The target was a DUF3006 domain-containing protein from Cystobacterineae.

Target sequence: MIAVIDQLDDDWAVLSTEDGEVRRVPRSALPARAREGDAVELDTMQLDPAATERLRSEIAAARARARKKSEPPGDL

Starting minibinder: MRRFLRRVKSRRMRRRLRRLQRRLPRKSLRRVYVKHRRYARIIMREDPDNEDEVMRVLAQIFYEMLMKALEEALQ

Predicted structure:
């Protein structure tokens, strides 16, 4: 199962899944190189860079579609 | 999520978003809110200086996520 690091400080990380579960874990449970926005495999607690890139591509595509639909004159 | 809606300038879009939220089960709304917040954090980081455009884009993304969740709930 893939989660995303939504918040990360010195002590804690907040992870979220696609089904809407939110979970807090100790910062030490994650690799030292982990950053906010990274995808993590919950079974191993290791980063998944391919999943991170897929997420970023999905967001970029959603943003591009939304930009076209929200541009004037479609936005009063 | 209430704070996000206040920042949406379009009254028509705000009404549409509120109406859709009322039609969804709480579990479905939670999933949408979590996903939308994730998208919002990343998009705002990428373009912090164009708040008006970013808010319009985020409102449209929220609308599409709510519509998809509603379609799934009706199946």
């Amino acid at each position: 199962m893939i989660a995303v690091i939504d918040q990360l400080d010195d002590d804690w990380a907040v992870l979220s899944t696609e089904d809407g579960e939110v979970r807090r874990v100790p910062r030490s449970a994650l690799p030292a190189r982990a950053r906010e926005g990274d995808a993590v495999e919950l079974d191993t607690m290791q980063l998944d860079p391919a999943a991170t890139e897929r997420l970023r591509s999905e967001i970029a595509a959603a943003r591009a579609r939304a930009r076209k639909k929200s541009e004037p004159p479609g936005d009063l | 999520m209430r704070r996000f809606l206040r920042r949406v300038k379009s009254r028509r879009m705000r009404r549409r978003l509120r109406r859709l939220q009322r039609r969804l089960p709480r579990k479905s709304l939670r999933r949408v809110y979590v996903k939308h917040r994730r998208y919002a954090r990343i998009i705002m980081r990428e373009d912090p200086d164009n708040e008006d455009e970013v808010m319009r884009v985020l409102a449209q993304i929220f609308y599409e996520m709510l519509m998809k969740a509603l379609e799934e709930a009706l199946q």

All structures and outcomes here were computed, and none was measured in an experiment.

The first design put Arg31Asp/Glu46Leu into the starting binder, and computed binding went down sharply. Both positions lay in the binder's third helix, where Arg31 had rested against target Asp19 and Glu46 had formed a salt bridge with target Arg63. The variant could not be placed reliably on the target. An aspartate facing another aspartate would be expected to repel it, and leucine cannot form an ion pair, so either mutation could have hurt. The start remained the incumbent.

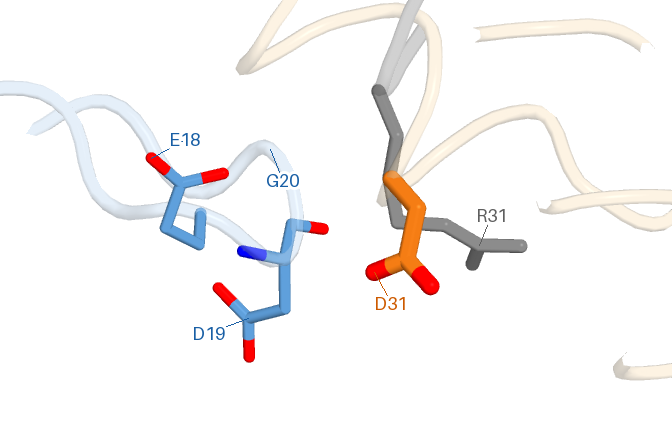
Arg31Asp overlaid on the earlier pose, with the old side chain in gray, the new one in orange, and target Glu18, Asp19 and Gly20 in blue. Each close-up shows one of several predicted models, with close polar atoms joined by dashes; the text goes by what most predictions agree on, which may be fewer bonds.

Tyr33Ile/Asp49Gly was superior to the start by the score. Neither position 33, in helix 3, nor position 49, in the following loop, touched the target consistently before or after. Elsewhere, binder Arg41 traded a hydrogen bond to the backbone of target Asp6 for packing on target Gln7, and binder Asp47 settled against target Arg63. Glycine may have eased the turn between helices, but the contacts offered no clear explanation. Both mutations were carried forward.

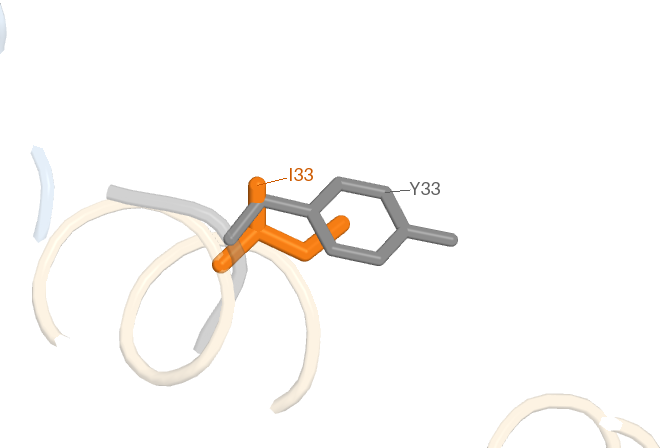
Tyr33Ile, with no target residue near enough to be drawn.

With Arg31His/Glu64Ser, computed binding fell far below that of the new incumbent. His31 still lay against target Asp19 and added a hydrogen bond to its backbone. In helix 4, however, Glu64 had paired with target Lys69, and the short, neutral serine found no lasting partner. Binder Arg38 also lost its salt bridge to target Glu18. Removing charges that complemented the target probably outweighed the new hydrogen bond.

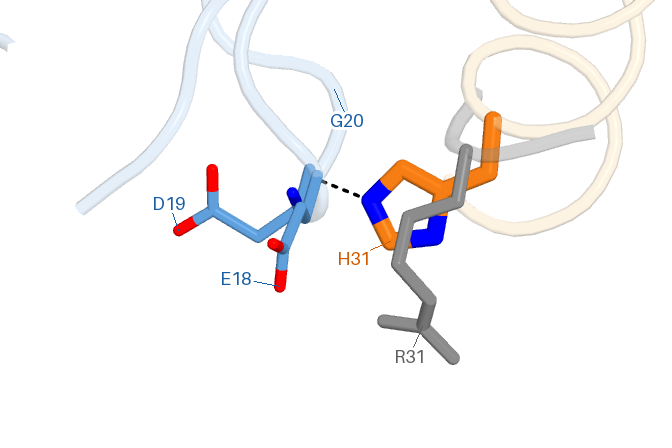
Arg31His beside target Glu18, Asp19 and Gly20.

Arg38Lys/Glu46Lys was expected to reduce affinity greatly. In the incumbent, Arg38 of helix 3 lay across target Val4 and Leu55, formed salt bridges with target Asp6 and Glu18, and hydrogen-bonded to the side chain and backbone of target Ser16. Lysine keeps the charge but lacks the flat guanidinium group that donates hydrogen bonds in several directions. Binder Glu46, by now paired with target Arg56, had its charge reversed. No dependable binding mode emerged, and the blame could not be divided.

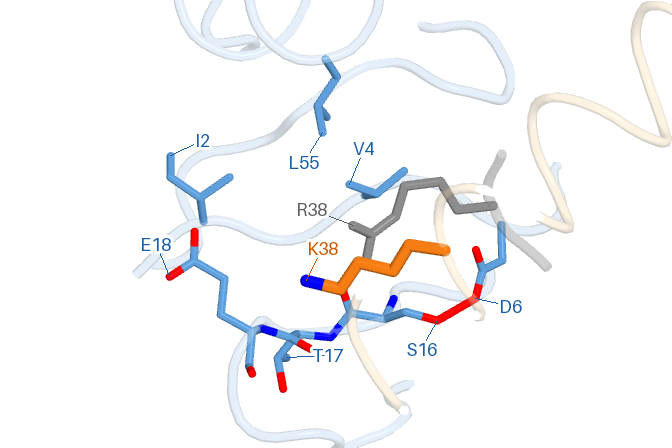
Arg38Lys among target Ile2, Val4, Asp6, Ser16, Thr17, Glu18 and Leu55.

The design carrying Arg31Ala/Glu46Ile was far inferior by the score. Ala31 no longer reached target Asp19, while Ile46 gave up the salt bridge to target Arg56 and only grazed target Arg63. The binder shifted on the target, and its Arg38 lost polar contacts with target Asp6 and Ser16. This suggested that one or both of the original charged residues helped hold helix 3 in register.

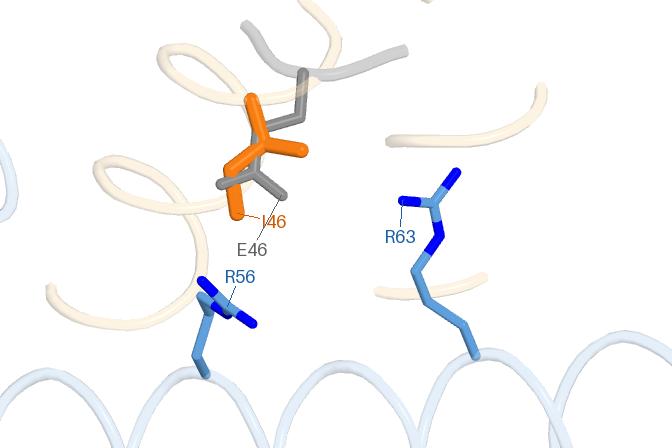
Glu46Ile with target Arg56 and Arg63.

Arg38Gln/Arg41Ile lowered computed binding. Gln38 kept the contact with target Val4 and the hydrogen bond to the backbone of target Ser16, but lost the salt bridges and the reach to target Leu55. One helical turn along, Ile41 leaned on target Val4 and Asp6, whereas the arginine had touched target Gln7. The new packing apparently did not make up for removing positive charge beside an acidic patch.

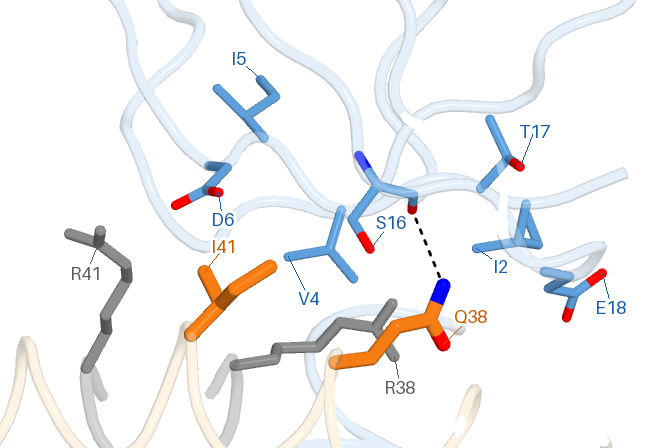
Arg38Gln/Arg41Ile with target Ile2, Val4, Ile5, Asp6, Ser16, Thr17 and Glu18.

For Arg31Gln/Glu46Lys, the prediction was a large loss of affinity. The incumbent's Arg31 had met target Asp19 and its Glu46 had paired with target Arg56, but the variant's placement was too uncertain to read new contacts. Glutamine removed a positive charge near an acidic loop, and lysine added one near the target's arginines. Both were plausible electrostatic costs, though neither was tested alone.

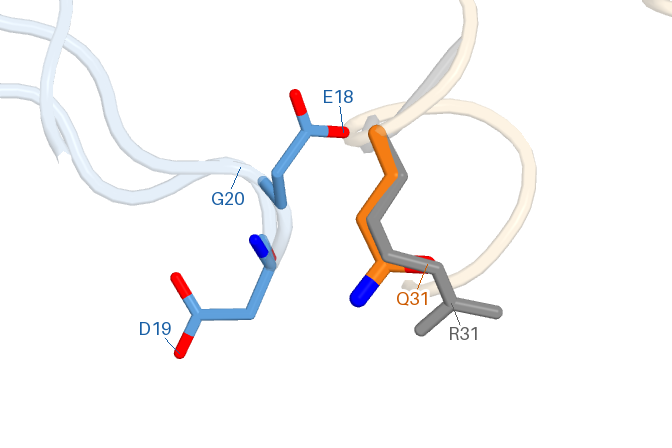
Arg31Gln superimposed on the earlier pose, next to target Glu18, Asp19 and Gly20.

Val34Ile/Arg38Lys sent computed binding steeply down. In helix 3, Val34 had fitted against target Gly20 and Val22, and the larger isoleucine touched only the glycine. Lys38 kept the packing on target Val4 but none of the arginine's salt bridges or hydrogen bonds. With binder Glu46 intact this time, the result hinted that positive charge alone was insufficient at position 38, although Ile34 may have contributed.

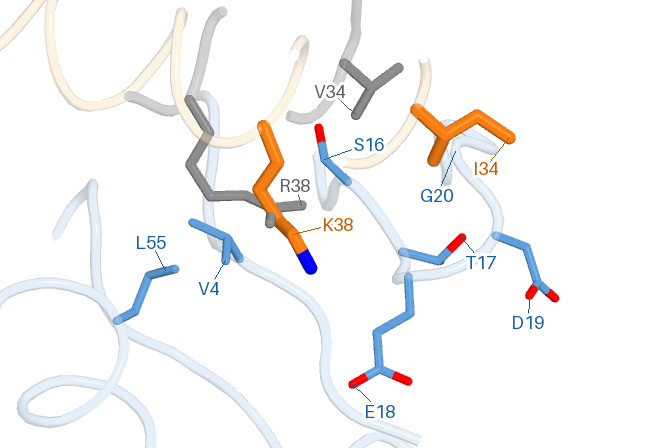
Val34Ile/Arg38Lys with target Val4, Ser16, Thr17, Glu18, Asp19, Gly20 and Leu55.

By the score, Arg30Val/Ile61Glu was greatly inferior to the incumbent. Arg30 in helix 3 had only brushed target Gly20, whereas Ile61 in helix 4 had covered Ala62 and Ala66 on the target's helix. The modelling found no convincing complex. Ile61Glu was the likelier cause, because a carboxylate pressed against alanine methyl groups sheds water without gaining a polar partner.

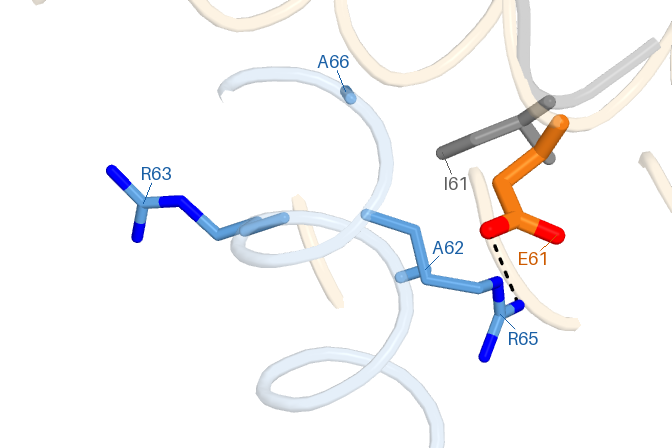
Ile61Glu with target Ala62, Arg63, Arg65 and Ala66.

Next came Tyr39Lys/Arg56Leu, which was expected to weaken affinity severely. Tyr39 in helix 3 had lain on target Ile59 and Ala62. The binder's own Arg56, in helix 4, had hydrogen-bonded to the backbone of target Ser70 and touched target Pro72. With no trustworthy pose for the variant, the explanation rested on chemistry: lysine brought a charge to a nonpolar patch, and leucine's side chain could not donate a hydrogen bond.

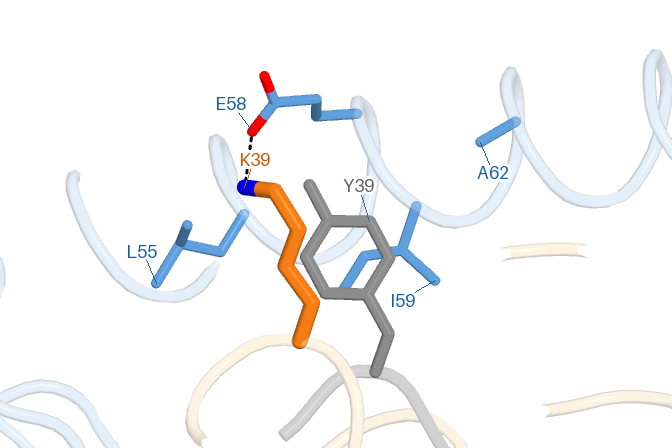
Tyr39Lys with target Leu55, Glu58, Ile59 and Ala62.

Arg37Phe/Glu51Pro raised computed binding. Arg37 in helix 3 had made no persistent contact, but the phenylalanine ring packed against target Asp6. Nearby, binder Arg38 and Arg41 gained hydrogen bonds to the backbones of target Thr17 and Asp6, respectively, and binder Arg31 reached target Glu18. Position 51 stayed clear of the target, though proline often suits the start of a helix and may have steadied helix 4. Neither mutation could be credited alone, and both entered the incumbent.

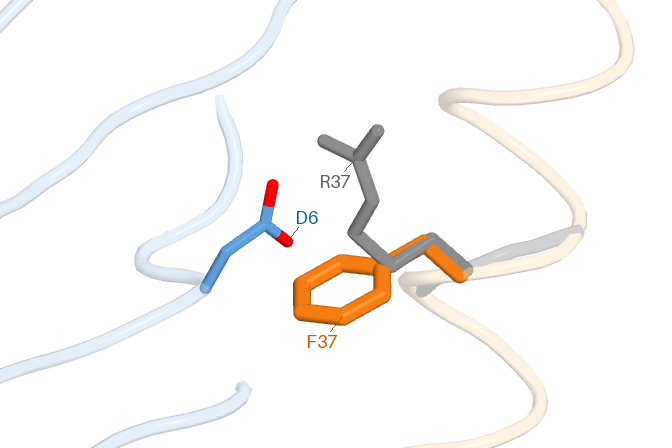
Arg37Phe beside target Asp6.

On that background, Val34Ala/Gln60Asn proved much inferior by the score. Ala34 scarcely reached target Gly20 and lost target Val22. In helix 4, Gln60 had rested on target Ala66 and Lys69, and asparagine hydrogen-bonded to their backbones while packing only on the alanine. Salt bridges from binder Arg38 to target Glu18 and from binder Arg41 to target Glu36 also disappeared. The added hydrogen bonds seemingly could not compensate for a looser fit along helix 3.

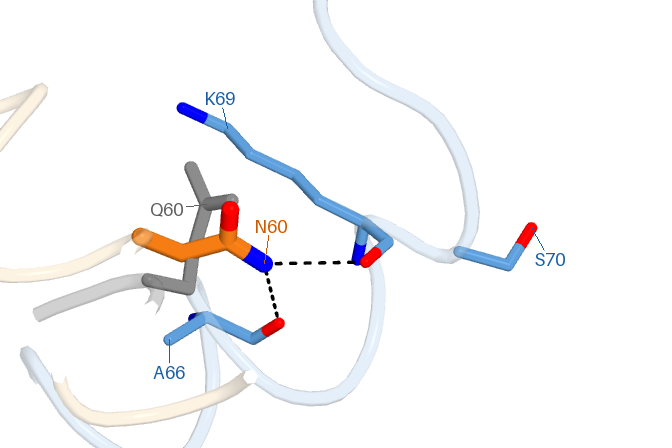
Gln60Asn with target Ala66, Lys69 and Ser70.

His36Phe/Tyr63Val was expected to enhance affinity. Position 36 in helix 3 and position 63 in helix 4 had no stable target contact with either the old or the new side chains. Binder Arg41 switched its salt bridge from target Glu36 to target Asp6, binder Arg38 lost its hydrogen bond to the backbone of target Ser16, and binder Glu64 lost its pairing with target Lys69. These changes did not readily explain the gain, which might have come from packing within the binder. This design became the incumbent.

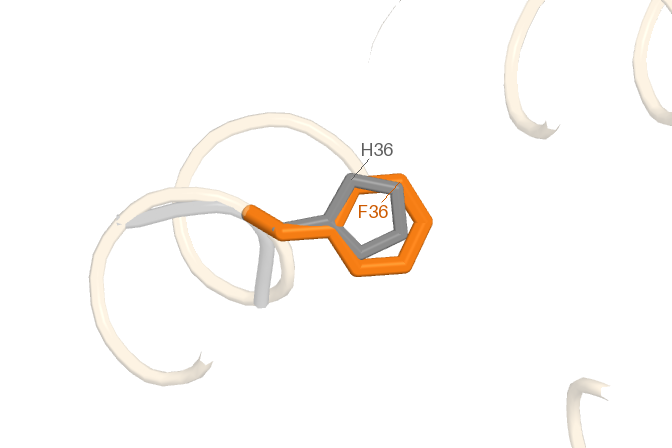
His36Phe, with no target residue close enough to appear.

After Arg30His/Val34Trp, computed binding dropped a long way. His30 lost the arginine's marginal contact with target Gly20, and Trp34 sat against target Val22 instead of that glycine. A glycine lets a neighbouring helix approach closely, leaving little room for an indole ring. Together with the alanine and isoleucine variants, this suggested that valine was the best-fitting size tried at position 34, though each had a companion mutation.

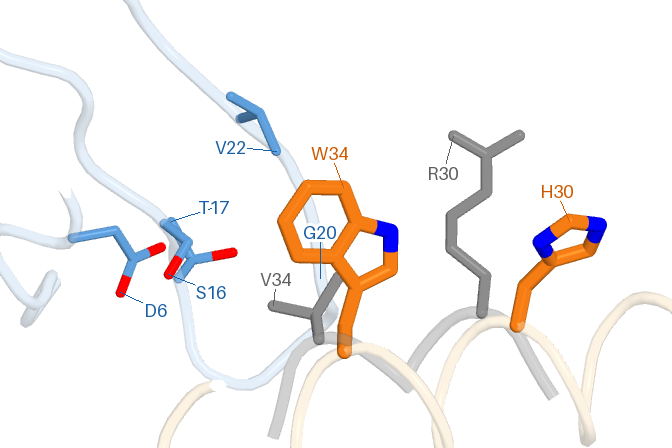
Arg30His/Val34Trp with target Asp6, Ser16, Thr17, Gly20 and Val22.

Arg38Glu/Glu46Arg was predicted to reduce affinity drastically. Arg38 had been packing on target Val4 and Leu55 and hydrogen-bonding to target Ser16 and Thr17, while Glu46 paired with target Arg56. No well-defined complex was obtained. The swap preserved the binder's net charge but would have set an acid near target Asp6 and Glu18 and a base near target Arg56, so the placement of the charges probably mattered.

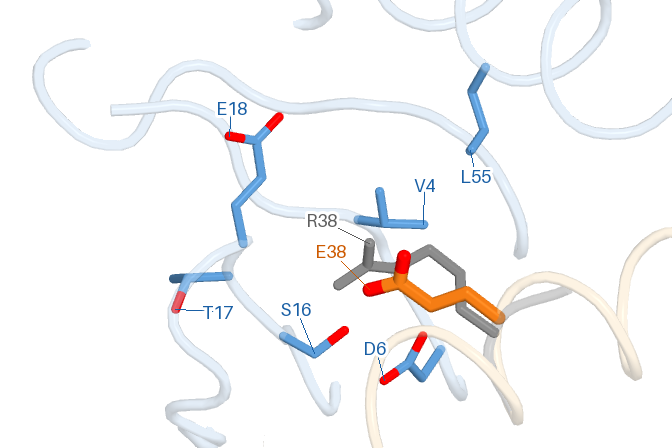
Arg38Glu laid over the earlier pose, with target Val4, Asp6, Ser16, Thr17, Glu18 and Leu55.

Tyr39Ile/Ile43Val came out far inferior by the score. In helix 3, Tyr39 had spanned target Ile59 and Ala62, and isoleucine kept only the former. Ile43 had touched target Ile59 and Arg63, and valine kept only the latter. The backbone of binder Asp47 also lost its hydrogen bond to target Arg63. Both replacements were hydrophobic, but together they were apparently too small to cover this face of the target's helix.

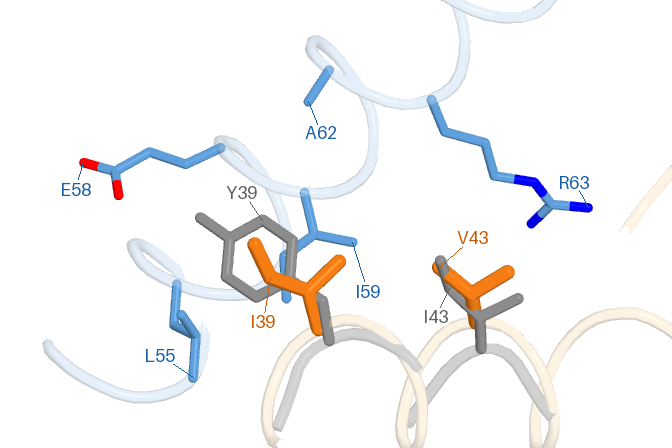
Tyr39Ile/Ile43Val with target Leu55, Glu58, Ile59, Ala62 and Arg63.

The best design overall therefore carried Tyr33Ile/His36Phe/Arg37Phe/Asp49Gly/Glu51Pro/Tyr63Val, and its computed binding was far above that of the start.

Final sequence: MRRFLRRVKSRRMRRRLRRLQRRLPRKSLRRVIVKFFRYARIIMREDPGNPDEVMRVLAQIFVEMLMKALEEALQ

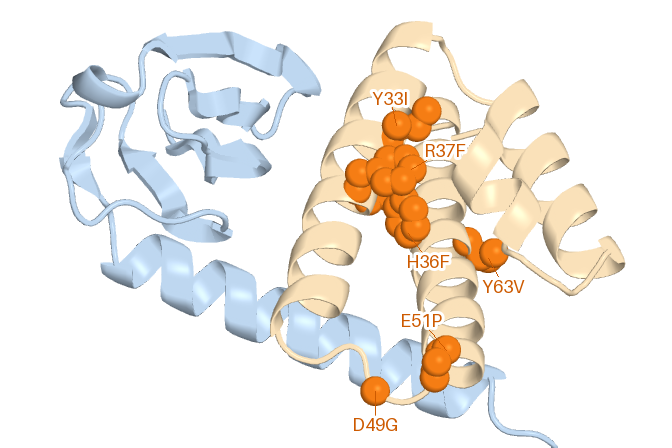
The whole final complex, with the target in pale blue, the binder in pale orange, and side chains that differ from the start as orange spheres.

The predictions favored keeping the existing contact residues of helices 3 and 4, since the gains came from positions that had not been steadily touching the target. At the center they favored arginine at binder position 38, lying over target Val4 and Leu55 and hydrogen-bonding to target Ser16 and Thr17. Binder Arg31 and Arg41 complemented the acidic target residues Glu18, Asp19 and Asp6, with a compact valine at binder position 34 against target Gly20. The target's helical face called for substantial hydrophobic side chains, supplied by binder Tyr39, Ile42, Ile43 and Ile61 over target Leu55, Ile59, Ala62 and Ala66, with binder Val57 and Gln60 extending the packing. Around these, binder Glu46, Asp47, Glu53 and Glu64 paired with target Arg56, Arg63, Arg67 and Arg65, respectively, and binder Arg45 met target Glu36.

Because mutations always came in pairs, preferences at single positions remained inferences. With that caveat, the predictions argued against replacing binder Arg38, even with lysine, removing or reversing the charges at 31 and 46, resizing the valine at 34, putting charge at 39 or 61, and shrinking the side chains at 39 and 43.